Variants of a nanobody against cyclin-dependent kinase 4 inhibitor B

The target was rat cyclin-dependent kinase 4 inhibitor B: MLGGGSDAGLATAAARGQVETVRQLLEAGADPNAVNRFGRRPIQVMMMGSAQVAELLLLHGAEPNCADPATLTRPVHDAAREGFLDTLMVLHKAGARLDVCDAWGRLPVDLAEEQGHRDIARYLHAATGD

The starting nanobody, numbered sequentially along its chain, was: EVQLVESGGGLVQPGGSLTLSCAASGFTVSSYVMAWYRQAPGKKRELVAGIALRGRIEYADSVKGRFTISRDNAKNSVYLQMNSLRAEDTAVYYCAAGEVDLDRLSVKFYWGQGTLVTVSS

Co-folded model of the target and the binder:
């Protein structure tokens, strides 16, 4: 059923943190892995503070390890940089790798430490083989 | 052979400005991730500014508003304009080029020799 219109609506709703709209679109069959013109998926453009949006996308098959083709940034990098431990934990539980670098050689833990997110840095050190 | 040659480092007073240049050969700068890194004594090397594929630019928070990275494709060069310099900007600055492998989602880095910037009153 799904074309660019309902898929574009999913990314927009995810970016705005609109949990109920995201749920409705996914239940209507919107593709959680549809790429926009920049090669990014809803889980890459979502409001990172909205762990429920991440849970919904992942429940419906969003790829947790997708990378921005220009920066190699993955959702775990954004969650760590922006300071959202709940979202990071949701991604990790769904199979997101924590040991991958972005295009500038930074791990998620490096980004958390640069931004002073000590709770996230502790989680990441424990999860990657402290 | 990929080569990167930095220039423009030197001694400058706090509040001053410098422009660093990176001349590239053996590849085209528009086809690689291009970046400036710096390393102060006793510290890890850190990203200062980068130009990703297709031109997206990123800065370290500590330099935003003071530093500007740019690329001149005709001269096959990358620049770092550094304004409002502070003592904590003292470091060896390295130009780096990242060859992106989209199949492996990884980057191979090539490094210049570095140019020293000293900010001292």

All structures and binding outcomes described here were predicted by computation, and none was measured.

The first variant carried G50V, at a CDR2 glycine that grazed the target's Trp104. The mutation was predicted to leave the binder's hold on the target looser than that of the starting design, which remained the incumbent. No reliable complex emerged, perhaps because a branched side chain took up room that the tryptophan needed.

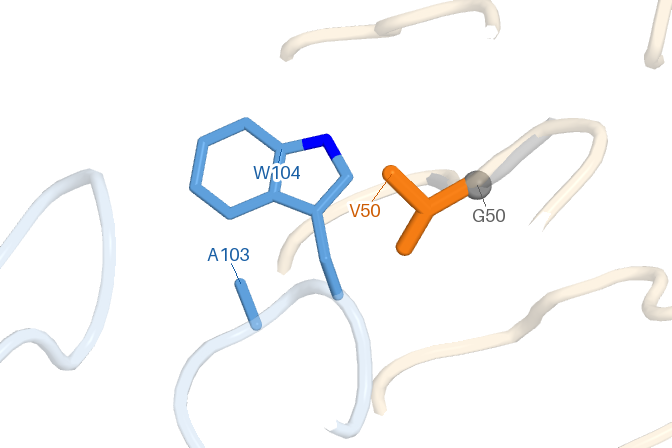
G50V near target Ala103 and Trp104, with the old binder laid onto the new pose, the old side chain gray, the new one orange and target residues blue. Here and below, any dashes link polar atoms that lie close in one sampled model; only those that persist from model to model count as bonds in the text.

L105R replaced a CDR3 leucine that rested against the target's Ala67 and Leu72 and formed a backbone hydrogen bond to its Arg74. When binding was computed, the result was a loss relative to the incumbent. The variant could not be placed with confidence. Arginine probably suited neither the nonpolar patch nor the positive charge beside it.

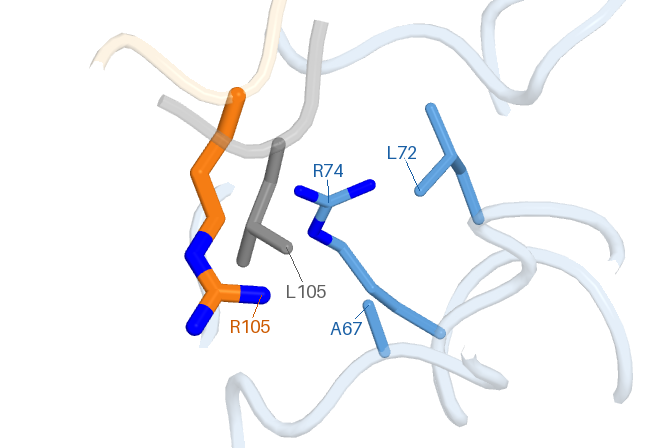
L105R with target Ala67, Leu72 and Arg74.

G98N added a side chain at a CDR3 position that had no consistent contact with the target. With it in place, the modelled target was engaged better than by the incumbent. Asn98 formed a hydrogen bond to the backbone of the target's Ala103, which likely explained the gain, and the mutation was carried forward.

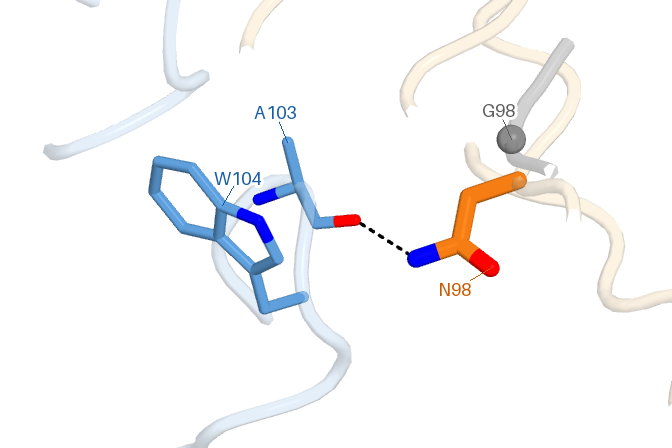
G98N with target Ala103 and Trp104.

L53V shortened a CDR2 leucine that brushed the target's Pro69 and Ala70. Once it was in the sequence, predicted affinity was far lower, and no dependable binding geometry was found. Such light contacts did not explain so large a loss, although branching close to the backbone may have disturbed the CDR2 loop.

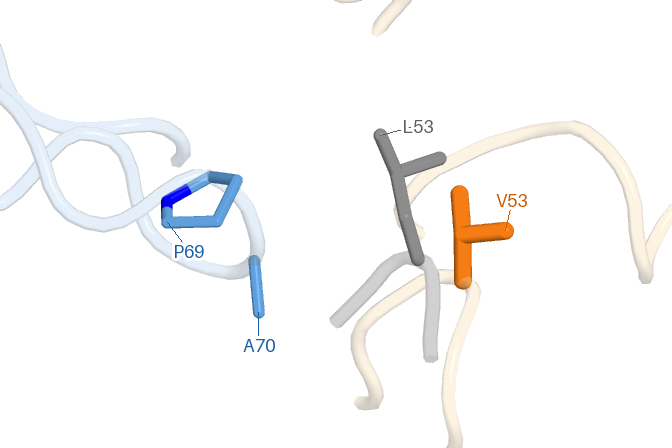
L53V with target Pro69 and Ala70.

I51M+A52F+N98V altered two loops. In CDR2, Ile51 lay at the edge of the target's Trp104 and Ala52 pressed against it, while Asn98 supplied the CDR3 hydrogen bond to target Ala103. For this variant, the computed association was strongly disfavored relative to the incumbent, and no trustworthy complex was obtained. Crowding by Phe52 and removal of the asparagine amide were both plausible causes, but their effects could not be separated.

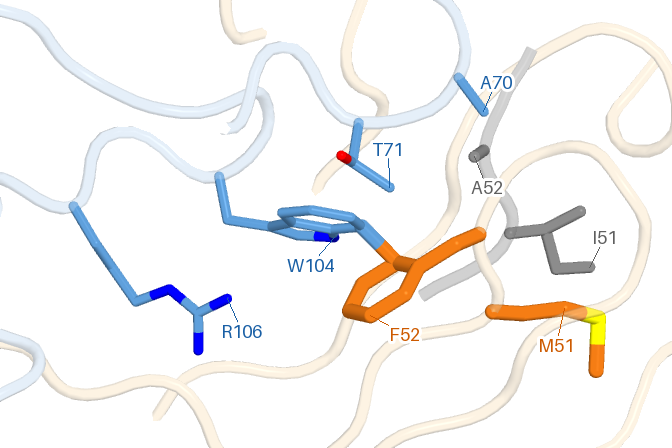
A52F and I51M with target Ala70, Thr71, Trp104 and Arg106.

V100I lengthened a CDR3 valine that lay against the target's Leu72. With this mutation engineered in, the target was expected to find the binder a tighter partner. Ile100 kept that contact and also reached target Ala103. The added nonpolar packing apparently outweighed the loss of salt bridges from binder Lys44 to target Glu113 and from binder Arg56 to target Asp68. This variant became the incumbent.

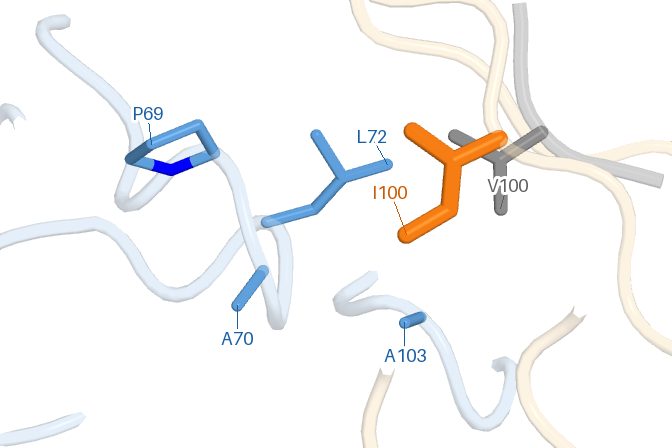
V100I with target Pro69, Ala70, Leu72 and Ala103.

S106T added a methyl group to a CDR3 serine in glancing contact with the target's Leu72. It left the predicted hold on the target about as it was. Thr106 remained just as peripheral, which probably explained the indifference. The binder's Ala35 and Glu58 made new contacts with target Trp104 to no evident benefit, and the incumbent was retained.

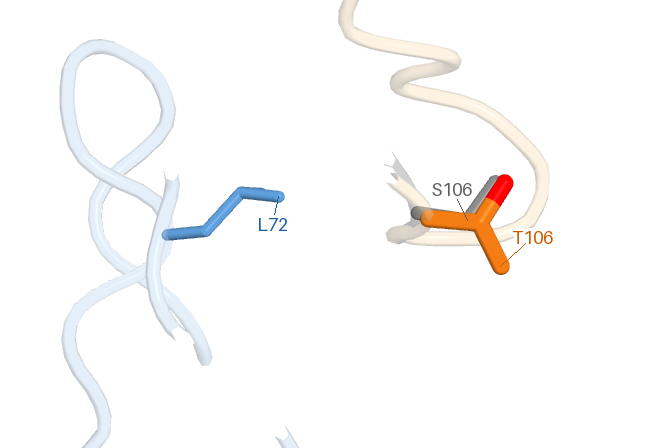
S106T with target Leu72.

The next variant was R54D+D103L+S106T. In the binder, Arg54 of CDR2 had formed a hydrogen bond to the backbone of target Phe38, Asp103 of CDR3 had no regular partner, and Ser106 skimmed target Leu72. The computed result for binding was a gain over the incumbent, and all three mutations were kept.

Asp54 now lay against target Ala70, the neighboring Leu53 made a main-chain hydrogen bond with that same alanine, and binder Arg56 recovered its salt bridge to target Asp68. The binder's Leu103 and Thr106 added no contacts. This suggested a better-seated CDR2, although no variant tested R54D or D103L alone.

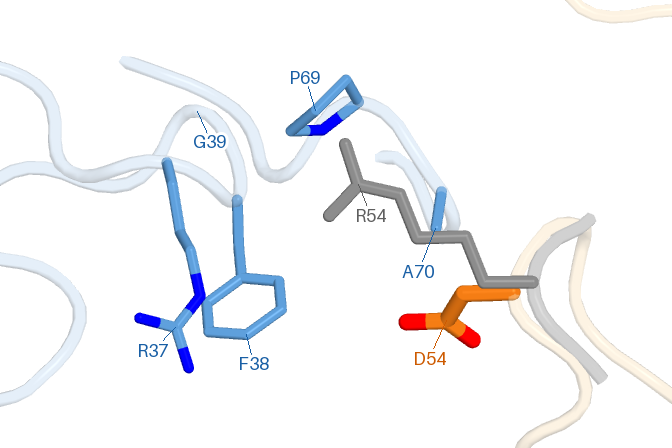
R54D with target Arg37, Phe38, Gly39, Pro69 and Ala70.

L53F+N98V+L102Y replaced the leucine at target Ala70, the asparagine bonded to target Ala103, and a CDR3 leucine resting on target Pro69. With these in place, the target was predicted to be engaged worse than by the incumbent. Tyr102 kept the proline contact and added a hydrogen bond to its backbone, but Phe53 and Val98 lacked the hydrogen bonds of their predecessors. Some packing by the binder's Ala52, Ile100 and Leu105 also disappeared. The new bond seemingly could not repay these combined losses.

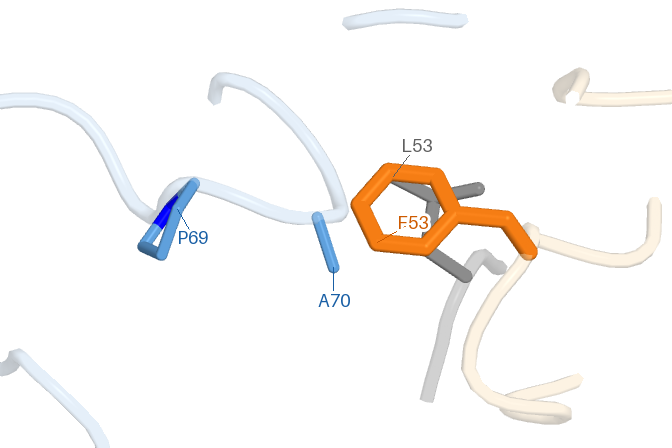
L53F with target Pro69 and Ala70.

E99K reversed the charge of a CDR3 residue with no lasting target contact. Once it was introduced, computed affinity was essentially unchanged, and the incumbent stayed. Although binder Tyr37 gained packing against target Trp104, Lys99 found no partner, so the charge here probably mattered little.

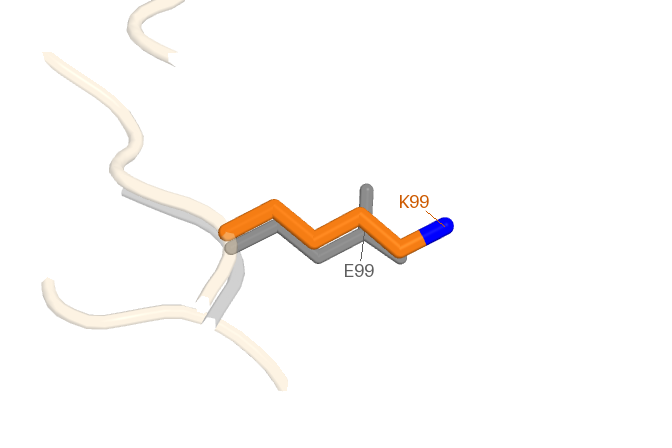
E99K, with no target residue close enough to be drawn.

V107N put an amide in place of a CDR3 valine that sat against the target's Ala103. For the binder carrying it, association was predicted to be heavily disfavored relative to the incumbent. Asn107 only grazed target Leu72 and the stretch from Cys101 to Ala103. Despite some new contacts elsewhere, binder Leu53 and Ile100 lost packing, and binder Asp61 lost its hydrogen bond to target Gln115. A polar group was probably a poor substitute at a site that rewarded nonpolar contact.

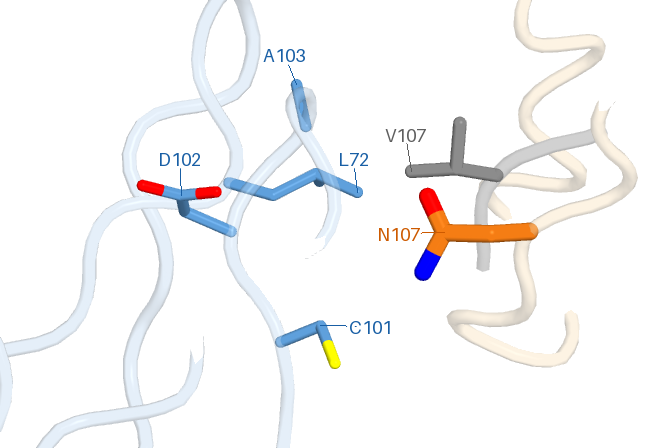
V107N with target Leu72, Cys101, Asp102 and Ala103.

V33I+L105P+T106D changed a CDR1 valine touching target Ala103 and Trp104, the leucine at target Ala67, Leu72 and Arg74, and the peripheral threonine beside it. The target was expected to find this variant a much looser partner. Ile33 preserved the valine's contacts, while Asp106 had none that persisted. Pro105 left the leucine's site for the target's Val100 and Cys101, and hydrogen bonds from binder Leu53 and Asp61 were lost. Proline restricts the backbone and may have reshaped CDR3, but it was not tested alone.

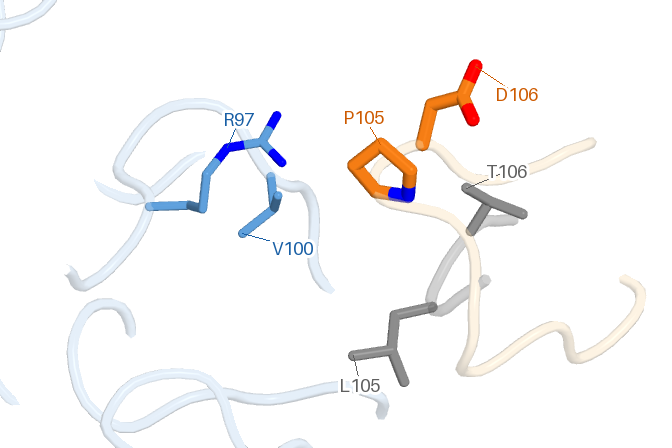
L105P and T106D near target Arg97 and Val100, with the old binder laid onto the new pose.

I51S placed a small polar residue where a CDR2 isoleucine had only marginal contact with the target's Trp104. It left the modelled hold looser than the incumbent's. Ser51 touched the tryptophan just as lightly, but the hydrogen bonds from binder Leu53 to target Ala70 and from binder Asp61 to target Gln115 vanished. The isoleucine probably acted indirectly, by supporting the shape of CDR2.

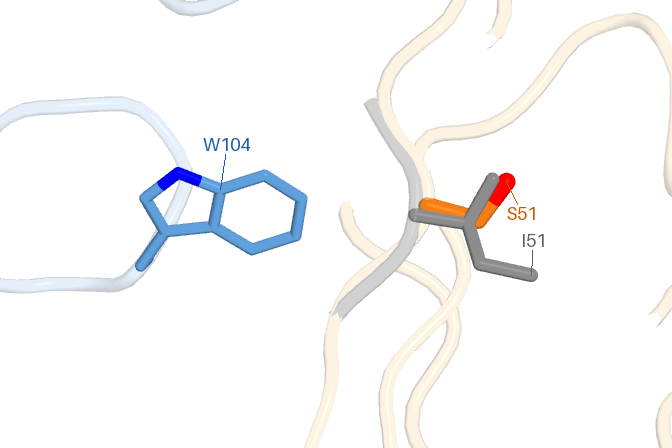
I51S with target Trp104.

L105T shortened the leucine that spanned the target's Ala67 and Leu72. Predicted binding showed a loss relative to the incumbent. Thr105 gave up both contacts and the backbone hydrogen bond to target Arg74, which it now merely brushed. Threonine appeared too short and too polar to cover this patch.

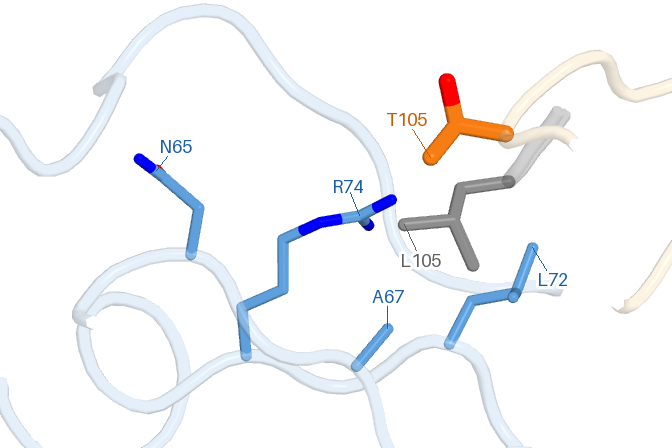
L105T with target Asn65, Ala67, Leu72 and Arg74.

A35L+L102I+L105Q altered a CDR1 alanine on the fringe of target Trp104, the leucine at target Pro69, and the leucine at target Ala67 and Leu72. With these in place, computed engagement was far worse than for the incumbent, and the bound arrangement was uncertain. Bulk beside the tryptophan or polarity at binder position 105 could each have contributed, but no single mutation could be blamed.

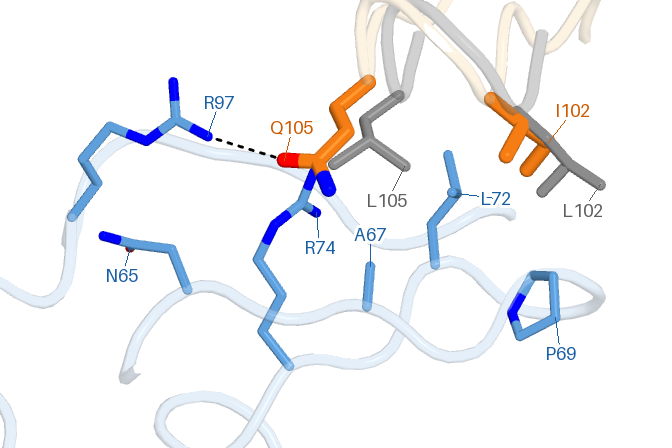
L105Q and L102I with target residues including Ala67, Pro69, Leu72 and Arg74.

L105F offered an aromatic ring to the target's Ala67 and Leu72 in place of leucine. Once it was in the sequence, expected affinity was about the same, and the incumbent was kept. Phe105 covered both residues, although the backbone hydrogen bond to target Arg74 was absent. Taken with the arginine and threonine variants, this suggested that the position chiefly needed a sizeable hydrophobic side chain.

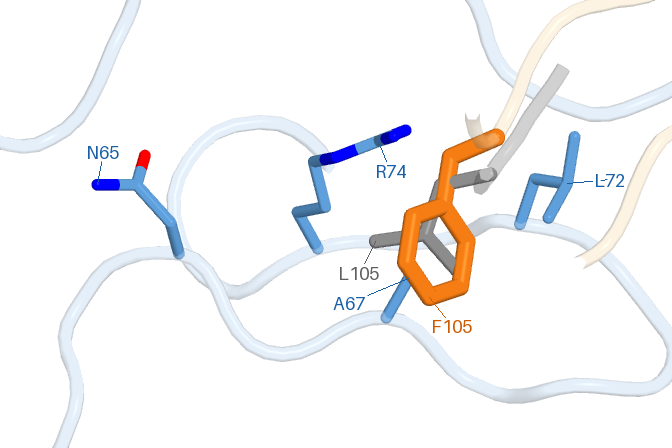
L105F with target Asn65, Ala67, Leu72 and Arg74.

R56Q neutralized a CDR2 arginine that formed a salt bridge with the target's Asp68 but also lay near its positively charged Arg40. The variant's predicted association was on par with the incumbent's, and the mutation was not adopted. Gln56 made only faint contacts, while binder Asp54 paired with target Arg40 and approached the like-charged Asp68. Attraction and repulsion may have roughly cancelled in both designs.

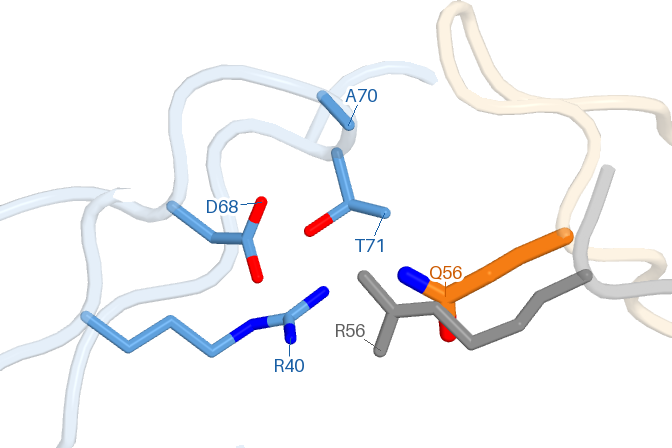
R56Q with target Arg40, Asp68, Ala70 and Thr71.

The best design overall therefore carried R54D+G98N+V100I+D103L+S106T. It was predicted to bind far better than the starting nanobody, with moderate confidence in the modelled interface. Its sequence was: EVQLVESGGGLVQPGGSLTLSCAASGFTVSSYVMAWYRQAPGKKRELVAGIALDGRIEYADSVKGRFTISRDNAKNSVYLQMNSLRAEDTAVYYCAANEIDLLRLTVKFYWGQGTLVTVSS

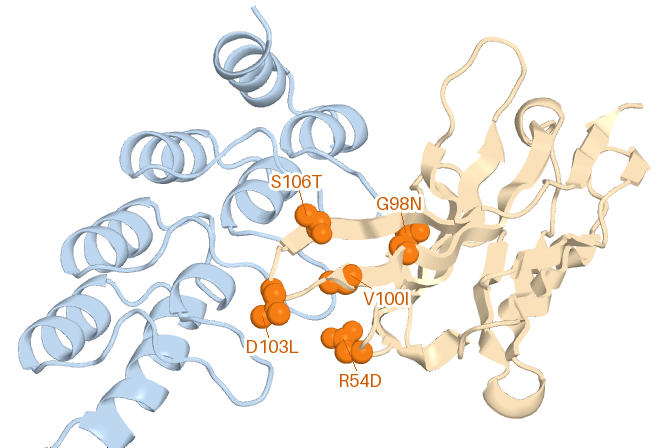
The final complex, with the target pale blue, the binder pale orange and side chains that differ from the start as orange spheres.

The predictions favored a binder that met the target's loops with well-fitted nonpolar side chains and hydrogen bonds to the backbone. Target Trp104 was surrounded by the binder's Val33, Leu47, Ala52, Glu58 and Phe109, with Tyr37 bonding to its main chain. In CDR3, the preferred residues were asparagine at 98, isoleucine at 100 and valine at 107 around target Ala103, and leucine or phenylalanine at 105 against target Ala67 and Leu72. The binder's Leu53 and Asp54 met target Ala70, and its Leu102 covered target Pro69. Polar links ran from binder Glu58 and Asp61 to target Arg106 and Gln115, respectively.

The substitutions tried at binder positions 56, 99 and 106 made little predicted difference on their own. The predictions argued against polar or charged residues at 105, a polar residue at 107, smaller side chains at 51 and 53, and added bulk at 50. Less directly, from combined mutations, they also discouraged enlarging Ala35 or Ala52, placing proline at 105, or giving up the hydrogen bond of Asn98.